The target is a HAD family hydrolase from Sulfolobales; the sequence shown may be one domain of it. The binder is a 92-residue minibinder built from helices.

Target sequence: MKYAVWIDGVILKIDLTDILYNIYKGTPITDIPITTETFEDWKELLNIRDEIYLLSPYDEKTTKEIVNKLELNFPFISNNGKTKPSKAPYEELFRRTNWDPLNVITIGSSPLDLLSARFYDSRIKVVCIERFRDCSRYSPYLISKDMSSLINSLRRLRKI

Starting design: SRLRREMERIREEVRRAKSIKDLELIFLEVLLLESRLADAKGEIDSDSPEERFFRYNRIINRIEKSPNPKEKIKRFLRRILRRLRRRYLDSS

Co-folded model of the target and the binder:
């Protein structure tokens, strides 16, 4: 399997749903809040031995600073003008990687993450971590309460 | 009935919603439901899911600039849900 992991709401302790939706609708918002505060369990993600690409709602400069501070050694897709719920992050991901959407699991915490993936290719499997909200209302491929349970579920499903 | 229960829950969310922000989150939930149901039926020749999202968003943005936007958005979401119920629940 191949993994596309949103940094916000999975690793970074921030919910950008409302702000990014309003930007997507055309509201002139100039500042996206930035944090480097992380969820305590985020490092459980490193138990995934398969390829990981990070997805970031932030521009390249900001994304590099965050990735460097967290010592993340993964490639990433940054915001080049459009981000979730637009399909643009997945268009760039697949252009760079030549991955097959059937072999991709994406990890997010927001309905925007699910929409972004579905707008590109509905065969992408979306895992929703309940960091901020009840994911059951969005019918993702997999729901997890935290990173540890997410990793355990992927092992049971033989995805990792 | 899993679909029937899901649609009833969403209808109740619309009824209980107190803000336009809440209604926008429910709209995203409804869009995800519609996309999933269309995929399950193998419906290919409709608008892409993102094109449908743009079309609905233009309607919501227009409503938000008009009088009584909260009730008008509720009415719009209820109309979408009724259409989905007829197409995917009542048509069997």

How does the starting design sit? Helix 2 of the binder does most of the work. Its F27, L28 and L32 lie over a greasy patch made by the target's Y21, P111, L114, L115 and Y138. Around that patch the target is largely positive, and binder acids meet it: E13 pairs with R137, E24 and E64 with K25, and D39 with R118. Helix 3 of the binder covers a second area, where P49, E50 and F53 rest against the target's F119, and F53 and F54 reach Y24. Not everything fits: binder R9 lies close to target R137, and binder E24 close to target D18, each a pair of like charges.

Structures and outcomes here are all computed: a model generated each interface, and scoring those interfaces gave the predicted effect on binding; nothing was measured.

Each mutant below is compared with the parent, the best design so far.

### Trial 1: positions 25 and 28

The mutant carries L25→T/L28→S, putting two small polar side chains on helix 2 in place of leucines. How does it compare with the parent?

Prediction: it is a far poorer predicted binder, so the parent stays. In the parent, L28 lies against the target's Y21, P111 and L115, while L25 makes only slight contact with T17. In the mutant, neither new residue is placed with confidence. Probably the greasy patch loses the oily surface it needs, though the two changes are not separated.

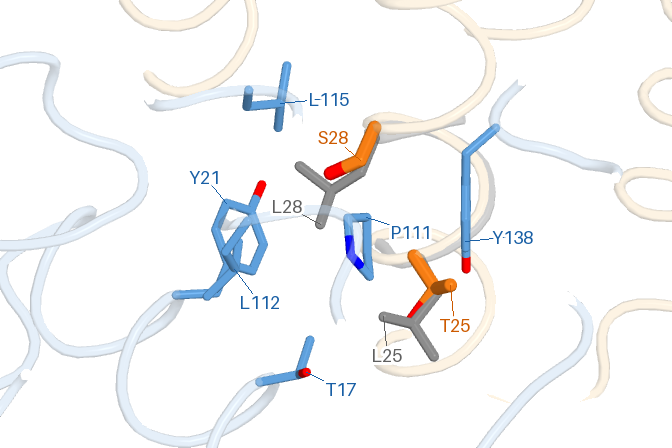
Close-up of L25→T/L28→S laid onto the parent's pose, with old side chains gray, new ones orange and target residues T17, Y21, P111, L112, L115 and Y138 blue. Each close-up shows one of several predicted models, with close polar atoms joined by dashes; the description keeps to bonds found in a majority of the models.

### Trial 2: positions 57, 61 and 78

The mutant carries N57→V/N61→Q on helix 3 and R78→L on helix 4. Does it gain or lose?

Prediction: it is a far better predicted binder and becomes the new parent. N57 had a hydrogen bond to the target's Y21 and touched K25; V57 keeps only K25. Q61 now hydrogen-bonds to the backbone of K25, where N61 made slight contact. Position 78 has no steady target contact before or after. Glutamine's extra length may help it reach K25, but the three changes came together, so none can claim the gain.

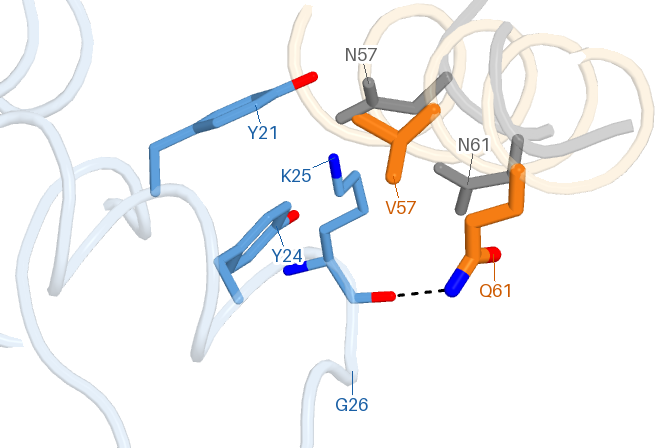
Close-up of N57→V/N61→Q with target residues Y21, Y24, K25 and G26.

### Trial 3: position 50

The mutant carries E50→R on helix 3, swapping a negative side chain for a positive one. What follows?

Prediction: it is a poorer predicted binder, and the parent is kept. E50 hydrogen-bonds to the target's S86 and to the backbone of K87, and also touches F119. R50 keeps only F119. The lost hydrogen bonds are a likely reason.

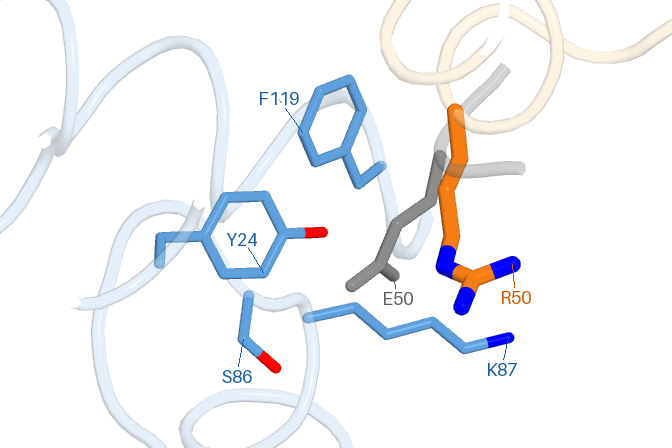
Close-up of E50→R with target residues Y24, S86, K87 and F119.

### Trial 4: position 54

The mutant carries F54→W on helix 3, a larger aromatic that can also hydrogen-bond. Is it an improvement?

Prediction: it is about as good a predicted binder as the parent, which is retained. F54 only grazes the target's Y24, whereas W54 hydrogen-bonds to Y24 and covers K25. Elsewhere, however, E29 loses its salt bridge with R137 and L28 loses L112. Gains and losses may simply offset each other.

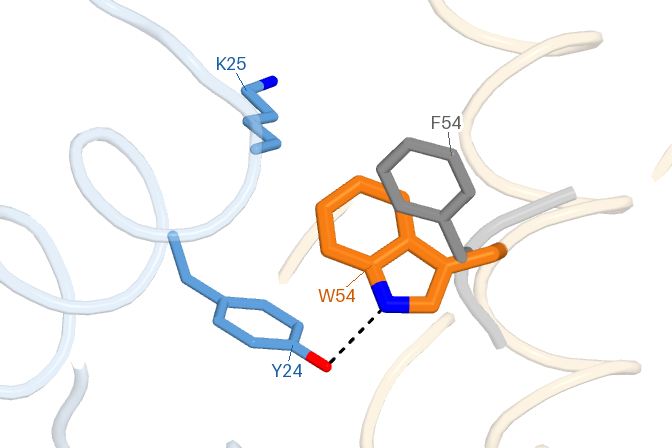
Close-up of F54→W with target residues Y24 and K25.

### Trial 5: position 27

The mutant carries F27→I on helix 2, replacing an aromatic ring with a smaller, branched side chain. Does the position tolerate it?

Prediction: it is a far poorer predicted binder, and the parent stands. F27 lies against the target's Y21; I27 hardly meets it. E24 also loses its hydrogen bond to Y21, and E64 its salt bridge with K25. Losing the ring's contact with another aromatic is a plausible cause.

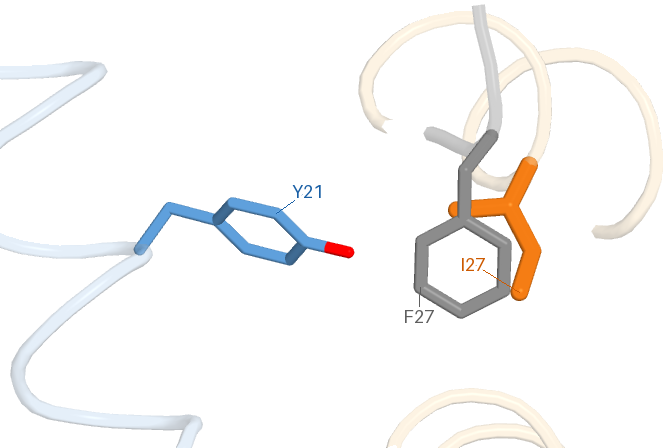
Close-up of F27→I with target residue Y21.

### Trial 6: positions 35 and 41

The mutant carries S35→D/K41→T, both on helix 2, one adding a negative charge and the other removing a positive one. Which way does it go?

Prediction: it is a poorer predicted binder, so neither change is carried forward. Yet D35 forms a salt bridge with the target's R118, which S35 only brushed, and D39 gains one to the same residue. Position 41 has no steady contact either way. Against this, E24 loses its hydrogen bond to Y21 and L32 its contact with R118. The contacts do not clearly explain the result.

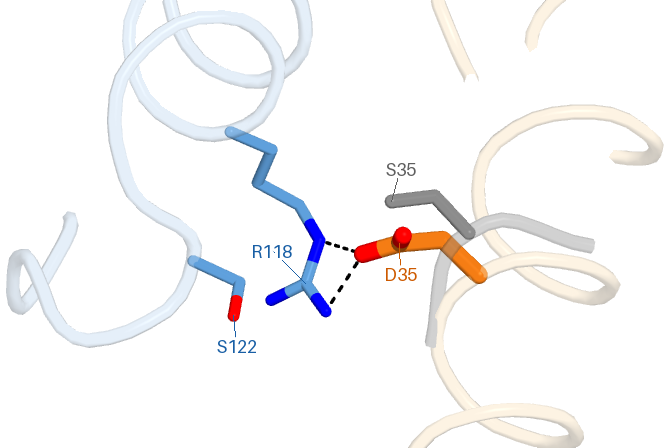
Close-up of S35→D with target residues R118 and S122.

### Trial 7: positions 6 and 57

The mutant carries E6→T on helix 1 and V57→G on helix 3. What is the effect?

Prediction: it is a far poorer predicted binder, and the parent remains. V57 lies against the target's K25, which G57 scarcely reaches. E6 had only a light touch on S139, and T6 has nothing steady. Q61's hydrogen bond also shifts from the backbone of K25 to T27. Glycine has no side chain to cover K25, which may matter, but E6→T came with it.

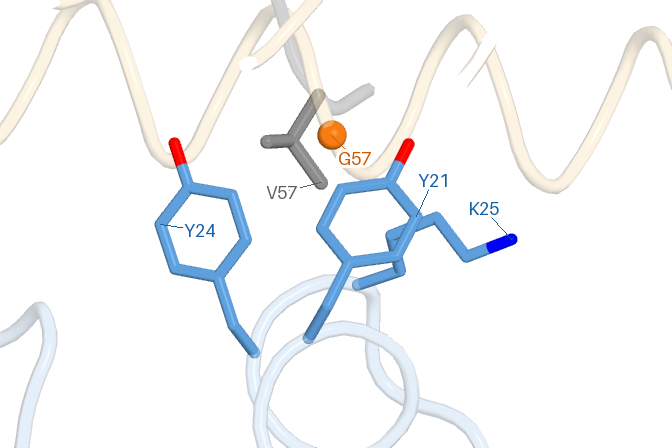
Close-up of V57→G with target residues Y21, Y24 and K25.

### Trial 8: position 27 again

The mutant carries F27→W, this time keeping an aromatic but enlarging it. Is the ring enough?

Prediction: it is a far poorer predicted binder, and the parent is unchanged. F27 rests on the target's Y21, but W27 is not placed confidently at all. Perhaps tryptophan is too bulky here, just as isoleucine gave too little contact.

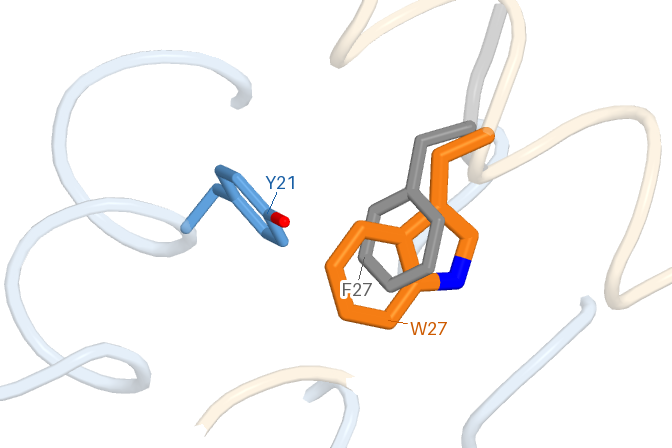
Close-up of F27→W with target residue Y21.

### Trial 9: position 28

The mutant carries L28→W on helix 2, a much larger hydrophobic side chain. Does size help or hurt?

Prediction: it is a better predicted binder and becomes the new parent. W28 keeps L28's contacts with the target's Y21, P111, L112 and L115 and adds T17. There are costs: E24 loses its hydrogen bond to Y21 and lies near D18, a like charge. The wider hydrophobic surface probably outweighs them.

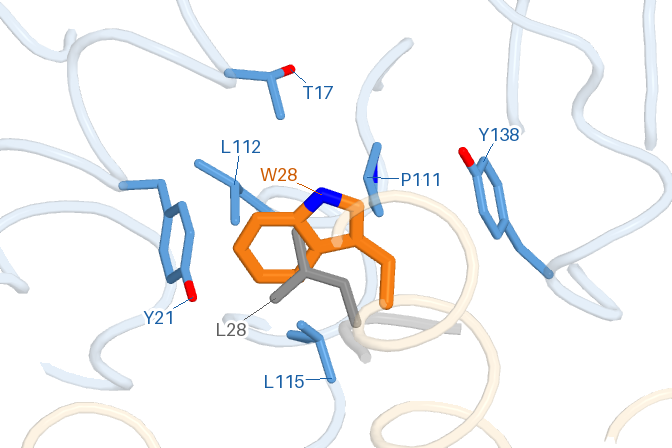
Close-up of L28→W with target residues T17, Y21, P111, L112, L115 and Y138.

### Trial 10: positions 32 and 39

The mutant carries L32→V/D39→Q on helix 2, one change trimming a hydrophobic residue and the other removing a charge. How does it fare?

Prediction: it is a poorer predicted binder, and the parent holds. V32 still meets the target's L114, L115 and Y138 but loses R118. Q39 still touches S122 but gives up D39's hydrogen bond to it. Both changes weaken contacts, so the blame cannot be divided.

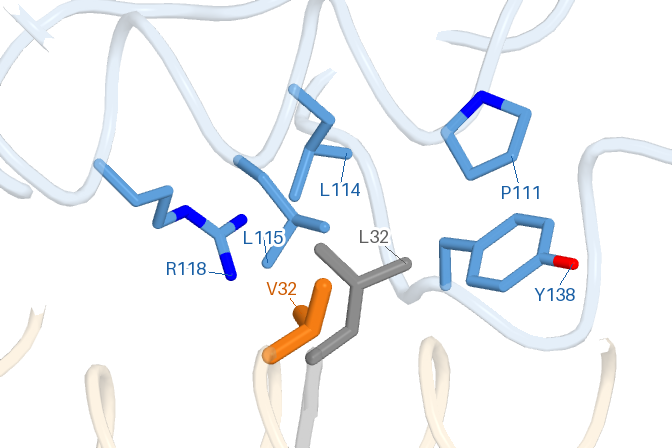
Close-up of L32→V with target residues P111, L114, L115, R118 and Y138.

### Trial 11: position 32 alone

The mutant carries L32→R, a long, positively charged side chain on helix 2. Can the site take it?

Prediction: it is a far poorer predicted binder, and the parent stays. L32 sits against the target's L114, L115, R118 and Y138; R32 has no confident placement. A positive charge is likely unwelcome among leucines and beside R118.

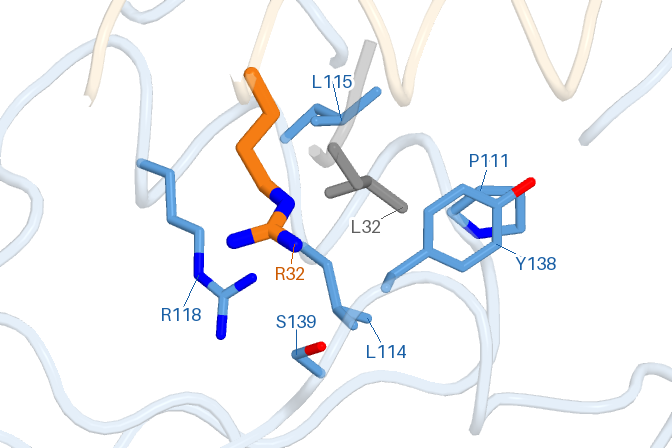
Close-up of L32→R with target residues P111, L114, L115, R118, Y138 and S139.

### Trial 12: positions 28, 39 and 61

The mutant carries W28→I/D39→N on helix 2 and Q61→V on helix 3. What happens?

Prediction: it is a poorer predicted binder, so the parent is kept. I28 retains the target's P111 and L115 but loses T17, Y21 and L112. N39 keeps D39's hydrogen bond to S122. V61 still touches K25 without the hydrogen bond to its backbone. The smaller side chain at 28 may contribute, but three changes are mixed here.

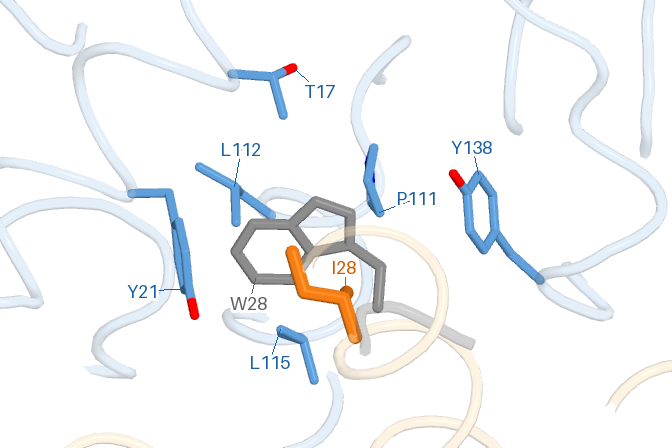
Close-up of W28→I with target residues T17, Y21, P111, L112, L115 and Y138.

### Trial 13: positions 27 and 57

The mutant carries F27→Y on helix 2 and V57→P on helix 3. Are these gentle swaps?

Prediction: it is a far poorer predicted binder, and the parent stands. Y27 still lies against the target's Y21, and P57 against K25, although Q61 loses its hydrogen bond to the backbone of K25. Those contacts alone do not account for so large a drop. Proline tends to disrupt helices, which may be part of it, but the changes are not separated.

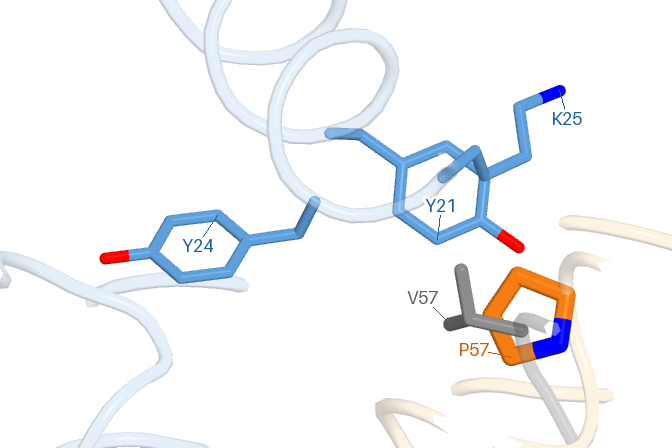
Close-up of V57→P with target residues Y21, Y24 and K25.

### Trial 14: positions 24, 25 and 53

The mutant carries E24→R/L25→V on helix 2 and F53→D on helix 3. What is the outcome?

Prediction: it is a far poorer predicted binder, and nothing is carried forward. E24 pairs with the target's K25 and touches Y21, F53 covers P85 and F119, and L25 lightly meets R133 and R137. None of the replacements is confidently placed. Reversing the charge opposite K25 could hurt, as could losing F53's ring; the trial cannot tell them apart.

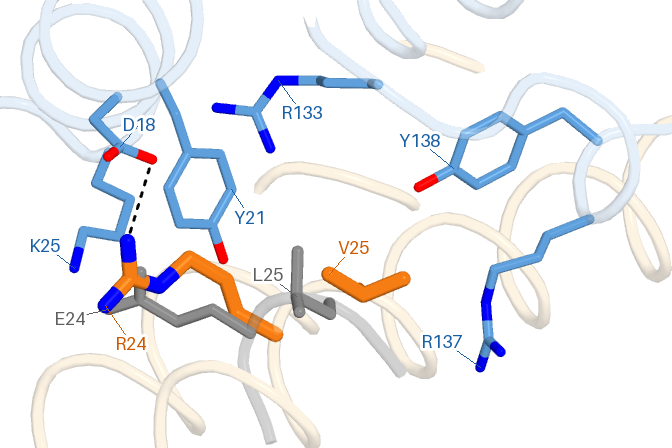
Close-up of E24→R/L25→V with target residues D18, Y21, K25, R133, R137 and Y138.

### Trial 15: position 28 once more

The mutant carries W28→F on helix 2, a smaller aromatic. Does the difference count?

Prediction: it is roughly an equal predicted binder, and the parent is retained. F28 gives up the target's T17 but keeps Y21, P111, L112 and L115. S35 and D39 also gain polar contacts with R118. Phenylalanine seems to supply most of the hydrophobic cover needed.

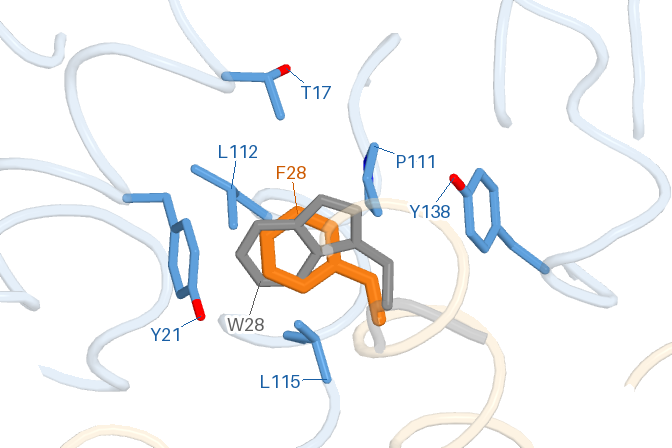
Close-up of W28→F with target residues T17, Y21, P111, L112, L115 and Y138.

### Trial 16: positions 31 and 54

The mutant carries L31→I on helix 2 and F54→Q on helix 3. Better or poorer?

Prediction: it is a better predicted binder and becomes the new parent. I31 keeps the target's L115 and adds F119. Q54 gives up S86 but hydrogen-bonds to Y24, as E50 now does too. F27, meanwhile, loses its contact with Y21. The new polar contacts with Y24 may help, though the two changes share the credit.

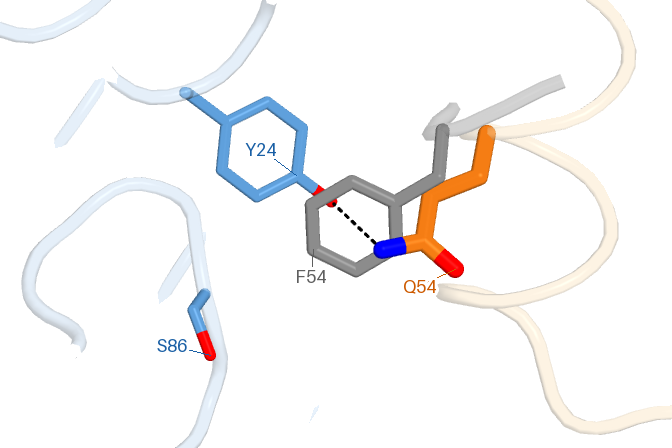
Close-up of F54→Q with target residues Y24 and S86.

### Trial 17: positions 25 and 29

The mutant carries L25→I/E29→R on helix 2, the second reversing a charge. What does it do?

Prediction: it is about an equal predicted binder, and the parent stays. I25 loses the backbone hydrogen bond that L25 makes to the target's Y138. R29 trades E29's salt bridge with R137 for a hydrogen bond to that residue's backbone, despite the like charges. That exchange may roughly balance.

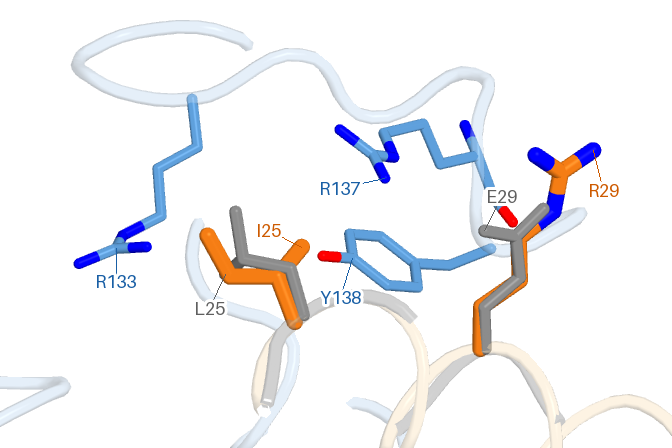
Close-up of L25→I/E29→R with target residues R133, R137 and Y138.

### The design that remains

The best design is the parent after trial 16. It differs from the start by L28→W, L31→I, F54→Q, N57→V, N61→Q and R78→L, and is a far better predicted binder than the starting design.

Final design: SRLRREMERIREEVRRAKSIKDLELIFWEVILLESRLADAKGEIDSDSPEERFQRYVRIIQRIEKSPNPKEKIKRFLLRILRRLRRRYLDSS

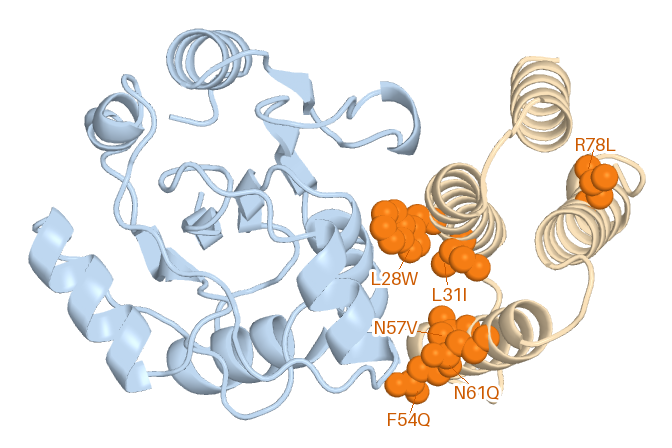
The whole final complex, target pale blue and binder pale orange, with side chains that differ from the start shown as orange spheres.

### What this target wants from a binder

The predictions favor a hydrophobic ridge on helix 2. Position 28 wants a large side chain: tryptophan beats leucine, and phenylalanine about matches tryptophan. Position 32 favors leucine; arginine there is strongly disfavored, and valine appeared only in a poorer double mutant. Position 27 favors phenylalanine, since isoleucine and tryptophan each do badly alone, even though its contact with Y21 is gone in the final model.

On helix 3, glutamate at 50 suits S86 and the backbone of K87, and arginine does not. Position 54 is more forgiving: tryptophan is neutral, and glutamine came with a gain shared with I31. Valine at 57 and glutamine at 61 belong to a strong combination. Glycine and proline at 57 are best avoided, though each was tried only alongside another change.

Around the rim, acids suit the target's positive residues: E13 and E29 face R137, E24 faces K25, and D39 faces R118. This is a tendency, not a rule. Arginine at 29 was tolerated alongside I25, and the extra acid at 35 came with a poorer prediction despite its new salt bridge.